Side-chain edits in a minibinder directed against a Bacillaceae bacteriocin

The target was a bacteriocin from the Bacillaceae, possibly represented by a single domain. Its site comprised a strand running through Thr101, Tyr103 and Ser105, the nearby Pro94 loop, and a face of strands bearing Ser56, Thr68, Tyr70 and Asn72. All structures and binding effects described here were computed, not measured.

Target sequence: MKKIFFSVAAATFLALASQQVLAAEPETVSEQEGVSNADVTPFETVDAQSTVWIWSRGITNVTDTRKTAYSNYYHRDRPHRSAAQLGNDRAVSPLGGPGATTYASIRGNKNLPATFYRFTY

Starting binder, 69 residues: QSLFERFVRELRQEMKKRGLPTSILKASAAGDEADIMQSMAYTIAQMFPELRDYVKRLLKRYQRARAAQ

Predicted complex (target, then binder):
């Protein structure tokens, strides 16, 4: 599977460094939410604060054995990230600057619990 | 240029035509391109309901293009 790290129409590139930084960093995170869902049914959920931030997450592309969890996060004003996790496997977006949208997506066994994160710095 | 990059470019051009903010399409992504294209389409349709029909058709076209390869 090919991981994509790019900004605005940038070419696809493999993740150079581990994004474990979110879990181990001493950085200030202004908002952090995790939402866990072990449901295998497709869904999508959007939370928003006016035009300031939008967090879209859910389960898509469900087959007999596999599903995709995604976590997409836009913040107008602050640097931010998003992450999607299936079981113990996590996809963490690169850092997004103000006005960018981050996309994180991970595909795996449909029976694994999914967890969705957004981080605002 | 990948199918994902072309999808984003077409979407940006349509948003410009409609006078919609395109800065929201600045992207940082981790994951498979096909999965990200699909979730991006869902996210944009939720952000801009007036684009819902357009972005659904665009997504289907690129999904068909990908399947033909």
């Amino acid at each position: 599977m090919k991981k994509i790290f790019f900004s605005v129409a940038a070419a696809t590139f493999l993740a150079l460094a581990s994004q474990q930084v979110l879990a181990a960093e001493p950085e200030t995170v202004s908002e952090q939410e995790g939402v866990s869902n072990a449901d295998v049914t497709p869904f999508e959920t959007v939370d928003a604060q006016s035009t300031v931030w939008i967090w879209s997450r859910g389960i898509t592309n469900v087959t007999d054995t596999r599903k995709t969890a995604y976590s997409n996060y836009y913040h107008r004003d602050r640097p931010h990230r998003s992450a999607a996790q299936l079981g113990n496997d996590r996809a963490v977006s690169p850092l997004g600057g103000p006005g960018a949208t981050t996309y994180a997506s991970i595909r795996g066994n449909k029976n694994l619990p999914a967890t969705f994160y957004r981080f605002t710095y | 240029q990948s199918l994902f990059e072309r999808f984003v470019r077409e979407l940006r051009q349509e948003m410009k035509k409609r006078g919609l903010p395109t800065s929201i399409l600045k992207a940082s992504a981790a994951g498979d391109e096909a999965d990200i294209m699909q979730s991006m389409a869902y996210t944009i349709a939720q952000m801009f309901p007036e684009l819902r029909d357009y972005v659904k058709r665009l997504l289907k076209r690129y999904q068909r293009a990908r399947a033909a390869q």

The binder paired a short strand with the target's Thr101 to Ser105 segment and laid its second helix across the adjoining face. Each trial was built on and compared with the current lead, initially this starting design.

Trial 1. Binder Ala27 was changed to Gly, Asp35 to Leu and Tyr42 to Trp. The old residues had rested against target Tyr103, Thr68 and Thr60, respectively. Together, the edits amounted to a large downgrade in predicted binding. No reliable bound arrangement emerged, so the loss could not be traced to any contact or single edit.

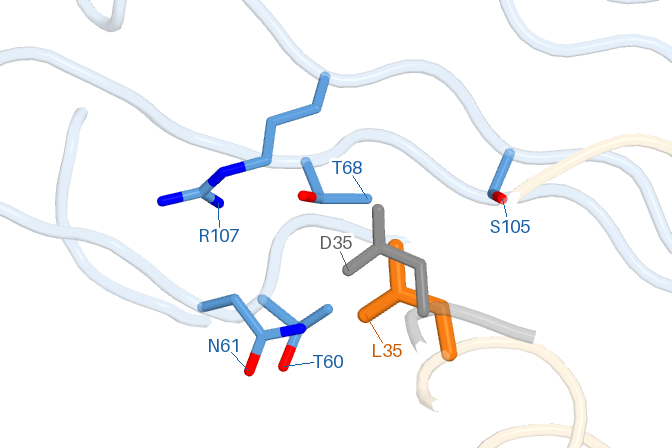
Binder Asp35 to Leu near target Asn61, Thr68 and Arg107, with the old side chain gray, the new one orange and target residues blue. Here and below, any dashes link polar atoms that lie close in one sampled model; the text follows the consensus of the predictions, so the two can differ.

Trial 2. Binder Ser39, in the second helix, was changed to Leu. The serine had touched target Tyr70 and hydrogen-bonded to Asn72 through both backbone and side chain. Here the edit lowered predicted binding. Leucine lay against target Tyr70 and Tyr103, but both Asn72 bonds disappeared, as did the bond from binder Thr43 to target Ser56. A larger group without a hydroxyl probably disturbed the seating of the helix.

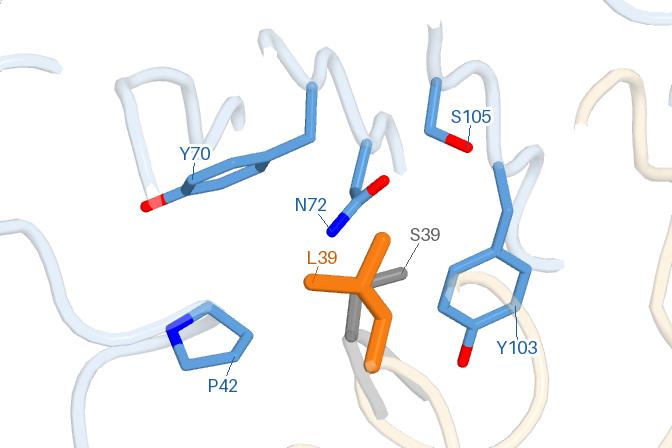
Binder Ser39 to Leu, with target Tyr70, Asn72 and Tyr103.

Trial 3. Binder Tyr42, which lay against target Thr60 from the same helix, was changed to His. The resulting binder underperformed the current lead in modelled binding. Histidine left Thr60 to touch and hydrogen-bond with target Glu44. The new polar contact apparently did not repay the loss of tyrosine's broader, less polar surface.

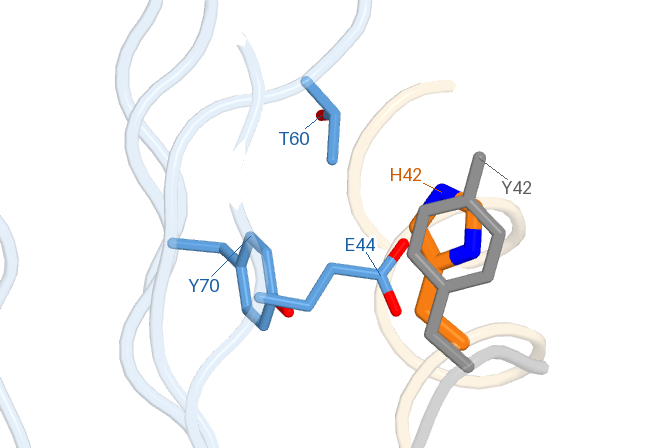
Binder Tyr42 to His, with target Glu44, Thr60 and Tyr70.

Trial 4. Binder Ile24 was changed to Pro and Ala27 to Lys. Ile24, in the loop before the strand, had touched target Tyr74 and made a backbone hydrogen bond to Thr101, while Ala27 had contacted target Tyr103. The pair appeared to help predicted binding greatly and entered the current lead. The Pro24 backbone bonded to target Thr101 and Tyr103, whereas Lys27 made no lasting contact. Binder Ser23 and Ser28 gained bonds to the backbone of target Gly99 and Pro94, respectively, although binder Lys26 lost its contacts. Proline may have stiffened the approach to the strand, but neither edit was tested alone.

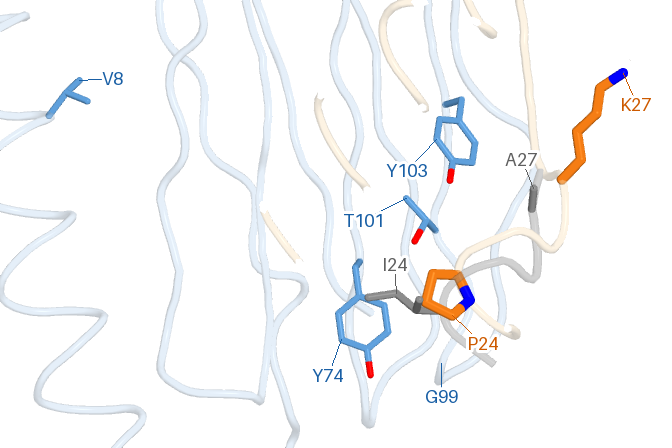
Binder Ile24 to Pro and Ala27 to Lys, with target Tyr74, Thr101 and Tyr103.

Trial 5. Binder Ala30, in the strand, was changed to Val. The alanine had engaged the target only through backbone pairing with Tyr103 and Ser105. This edit was an upgrade in computed binding and was carried forward. Valine preserved the pairing and added side-chain contact with target Ala91, Val92, Ser93 and Ala104. Its branched hydrocarbon, well suited to strands, probably covered a largely nonpolar patch that alanine was too short to reach.

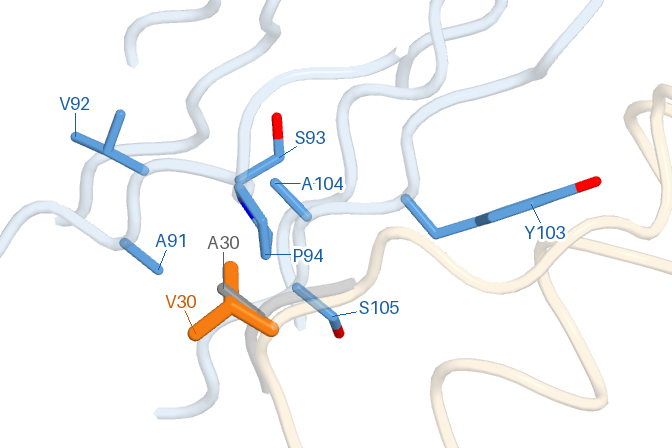
Binder Ala30 to Val, with target Ala91, Val92, Ser93 and Ala104.

Trial 6. Binder Lys27 was changed to Ile, Tyr42 to Ile and Arg61 to Lys. In the current lead, Tyr42 touched target Pro42, Phe43, Thr60 and Tyr70, while Lys27 and the third-helix residue Arg61 had no persistent partners. Here the edits raised predicted binding, and all three were retained. Ile27 settled against target Tyr103, Ile42 met target Glu44 and Tyr70, and Lys61 remained unengaged. The binder's contacts with target Phe43 were lost. Nonpolar packing against the two tyrosines was a plausible source of the gain, though the contributions were not separated.

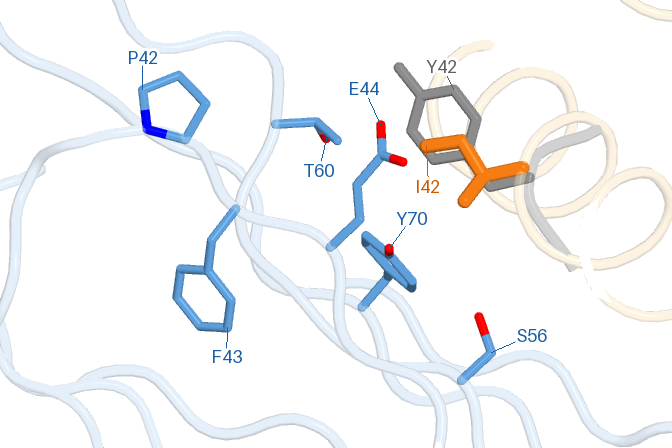
Binder Tyr42 to Ile, with target Phe43, Glu44, Thr60 and Tyr70.

Trial 7. Binder Asp35 was changed to Glu and Gln38 to Met, both in the second helix. Each had hydrogen-bonded to target Asn61, and Asp35 had also touched and bonded to target Thr68. This binder roughly matched the current lead in predicted binding and was not adopted. Glu35 kept both bonds and reached target Arg107, while Met38 exchanged its bond for packing on target Thr60 and Asn61. The added surface may have offset the lost bond.

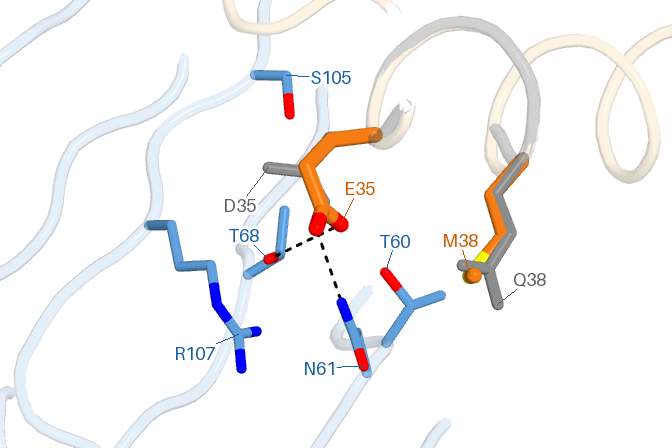
Binder Asp35 to Glu and Gln38 to Met, with target Thr60, Asn61, Thr68 and Arg107.

Trial 8. Binder Ser28 was changed to Thr and Ile42 to Met. Ser28 had hydrogen-bonded to the backbone of target Pro94 and Leu95, paired with Thr101 and Tyr103, and touched Thr102. Ile42 had contacted target Glu44 and Tyr70. The edits appeared to hurt predicted binding severely. Thr28 touched the target loop but lost both bonds to it and the Thr101 pairing. Met42 moved from target Tyr70 to Thr60, and binder Thr43 and Gln46 released target Ser56. Threonine's extra methyl may have crowded the loop, although methionine could also have shifted the helix.

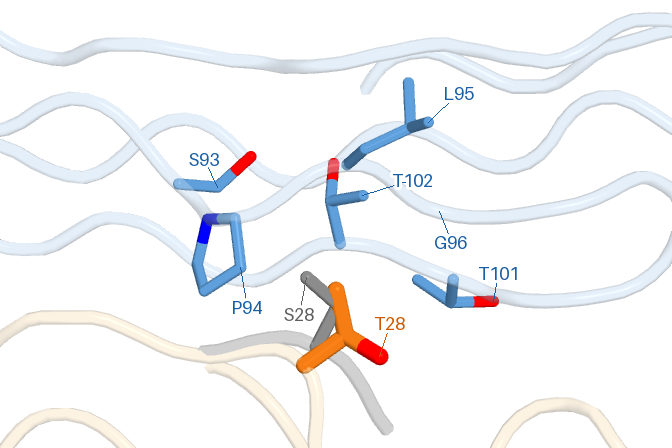
Binder Ser28 to Thr, with target Pro94, Leu95, Thr101 and Thr102.

Trial 9. Binder Asp35, the hydrogen-bonding partner of target Asn61 and Thr68, was changed to Glu on its own. The edit was about neutral for computed binding and was not kept. Glutamate made the same contacts, suggesting that a carboxylate of either length served here. By comparison with trial 7, Gln38 to Met had probably mattered little as well.

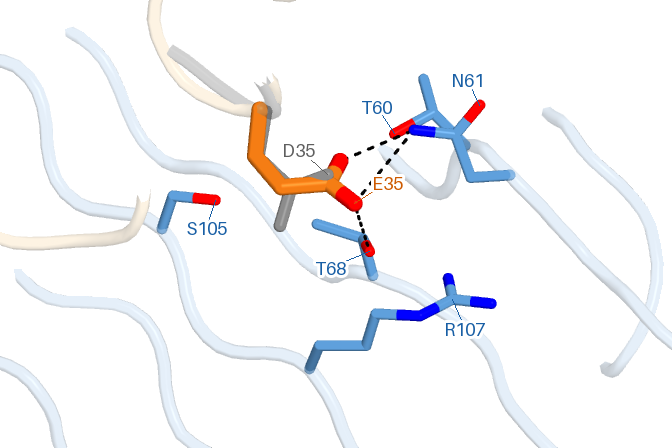
Binder Asp35 to Glu, with target Asn61 and Thr68.

Trial 10. Binder Val30 was changed to Ser, Gln38 to Glu and Thr43 to Asp. Val30 had covered the target patch around Ala91, Gln38 had bonded to target Asn61, and Thr43 had both touched and bonded to target Ser56 and Asn72. Here predicted binding fell sharply. Ser30 kept the strand pairing and bonded to the target Val92 backbone, but no longer covered the patch. Glu38 traded its bond for contact with target Thr60, and Asp43 kept its bonds without the packing. Lost nonpolar contact and the cost of removing water from a charged group were both possible causes.

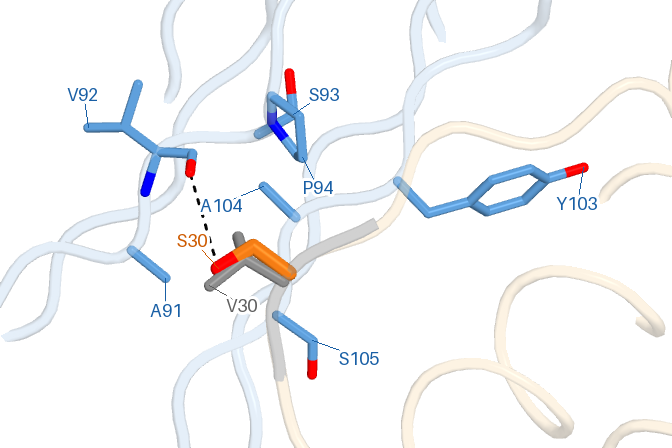
Binder Val30 to Ser, with target Ala91, Val92, Ser93 and Ala104.

Trial 11. Binder Lys26 was changed to Phe and Val30 to Asp. Lys26, in the loop, had touched target Ala100 and paired with the Thr101 backbone, while Val30 had contacted target Ala91, Val92, Ser93 and Ala104. This binder fell short of the current lead in modelled binding. Phe26 kept only the Ala100 contact. Asp30 bonded to the Val92 backbone but no longer packed against Ser93 or Ala104. A charge probably suited this patch poorly, though the lost pairing may have contributed.

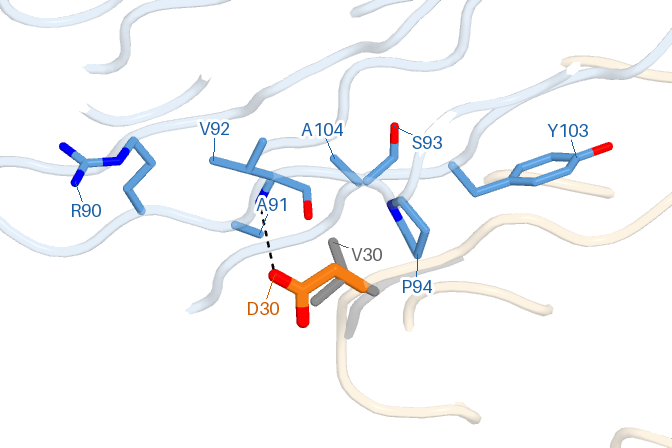
Binder Val30 to Asp, with target Ala91, Val92, Ser93 and Ala104.

Trial 12. Binder Pro24 was changed to Gln and Gln46 to Asn. Pro24 had made a backbone bond to target Thr101, and Gln46, in the second helix, had touched target Val46 and bonded to Ser56. The pair appeared to hurt predicted binding. Gln24 kept the backbone bond and added contact with target Tyr74, while Asn46 retained only the target Val46 contact. The shorter amide probably could not reach Ser56, and the binder loop may also have become more flexible.

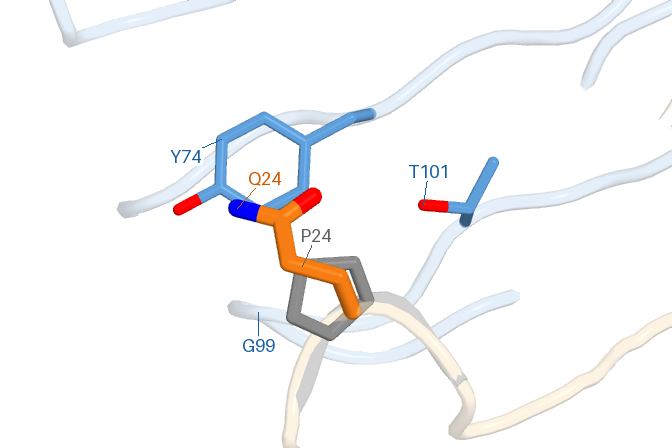
Binder Pro24 to Gln, with target Tyr74, Gly99 and Thr101.

Trial 13. Binder Val30 was changed to Thr, Gln38 to Met and Ser39 to Asn. Val30 had occupied the target's Ala91 patch, Gln38 had bonded to target Asn61, and Ser39 had engaged target Tyr70 and Asn72. The set was a large downgrade in predicted binding. No dependable complex was obtained, leaving no contacts to explain the result. Since Met38 had been tolerated in trial 7, the other two edits were the likelier causes.

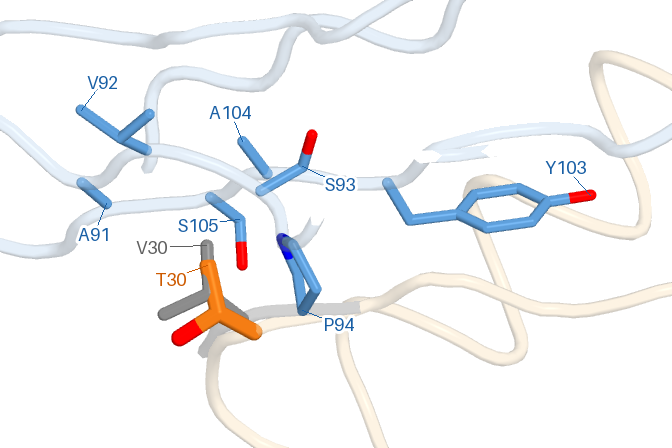
Binder Val30 to Thr, with target Ala91, Val92, Ser93 and Ala104.

Trial 14. Binder Pro24 was changed to Val, Ala29 to Asp and Ser39 to Leu. Pro24 had bonded to target Thr101, the strand residue Ala29 had only grazed target Pro94 and Tyr103, and Ser39 had engaged target Tyr70 and Asn72. Here the edits lowered computed binding greatly, and the binder could not be placed with confidence. Leu39 had been unfavorable alone in an earlier design, but its share of this loss was unknown.

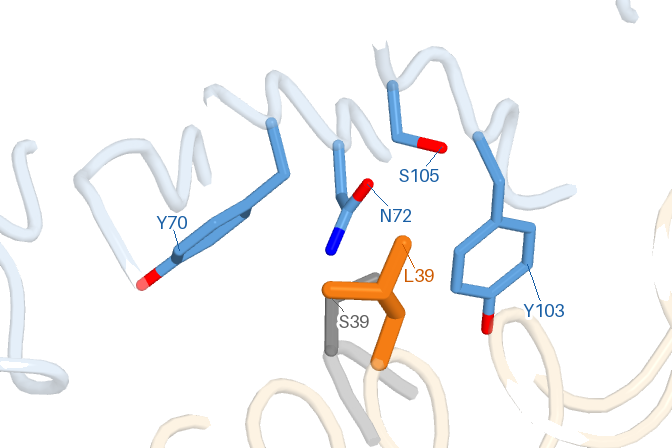
Binder Ser39 to Leu, with target Tyr70, Asn72 and Tyr103.

Trial 15. Binder Val30, which contacted target Ala91, Val92, Ser93 and Ala104, was changed to Leu. This binder approximately equalled the current lead in predicted binding and did not replace it. Leucine preserved the strand pairing and touched target Ala15, Ala91 and Val92. The patch apparently accepted a larger hydrocarbon without rewarding it.

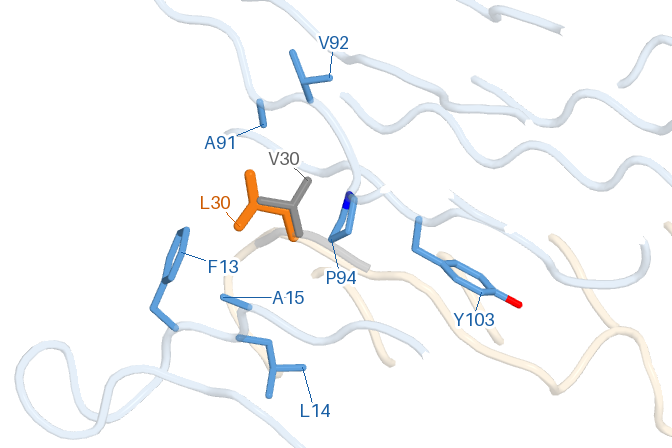
Binder Val30 to Leu, with the old binder laid onto the new pose beside target Ala15, Ala91 and Val92.

Trial 16. Binder Ser39, which touched target Tyr70 and bonded to Asn72, was changed to Val. The edit appeared to hurt predicted binding severely. The binder adopted a different pose, with Val39 against target Ile54. Valine lacks the hydroxyl, is bulkier near the backbone and is less suited to helices, any of which could have disfavored the original fit.

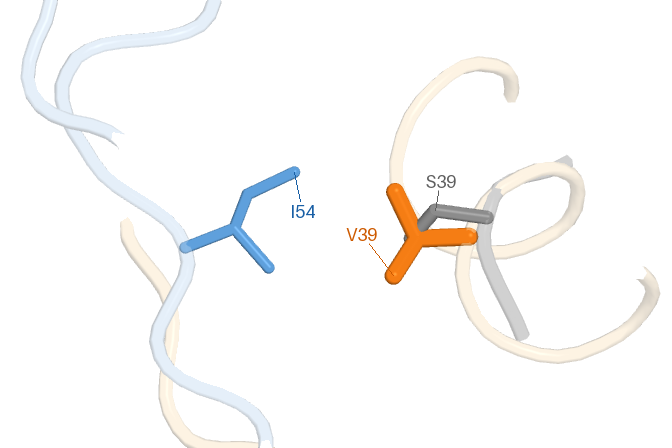
Binder Ser39 to Val, with the old binder laid onto the new pose beside target Ile54.

The best design overall came from trial 6 and carried Ile24 to Pro, Ala27 to Ile, Ala30 to Val, Tyr42 to Ile and Arg61 to Lys. Its interface was modelled with confidence, and its predicted binding was far better than that of the starting design.

Final binder: QSLFERFVRELRQEMKKRGLPTSPLKISAVGDEADIMQSMAITIAQMFPELRDYVKRLLKKYQRARAAQ

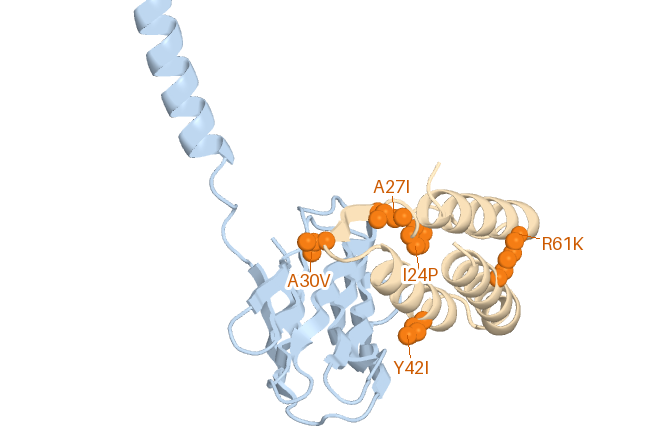
The final complex, with the target pale blue, the binder pale orange and side chains that differ from the start shown as orange spheres.

For this target, the predictions favored a binder whose residues 26, 28 and 30 paired with the backbone of target Thr101, Tyr103 and Ser105. The clearest single gain came from a medium-sized hydrocarbon at binder position 30, where Val and Leu both suited the target's Ala91 and Val92. Binder Pro24 in the loop, Ile27 against target Tyr103 and Ile42 against target Tyr70 were also favored, although only as parts of combined edits.

The predictions also favored keeping the binder's polar anchors: Ser39 at target Asn72, Thr43 and Gln46 at target Ser56, and Ser28 at the target's Pro94 loop. Of these, only Ser39 was tested alone. Binder position 35 accepted either acidic residue beside target Asn61 and Thr68, and position 38 tolerated Gln or Met. The changes to avoid were larger side chains at binder position 39, histidine at position 42 and, on the evidence of combined edits, polar or charged residues at position 30.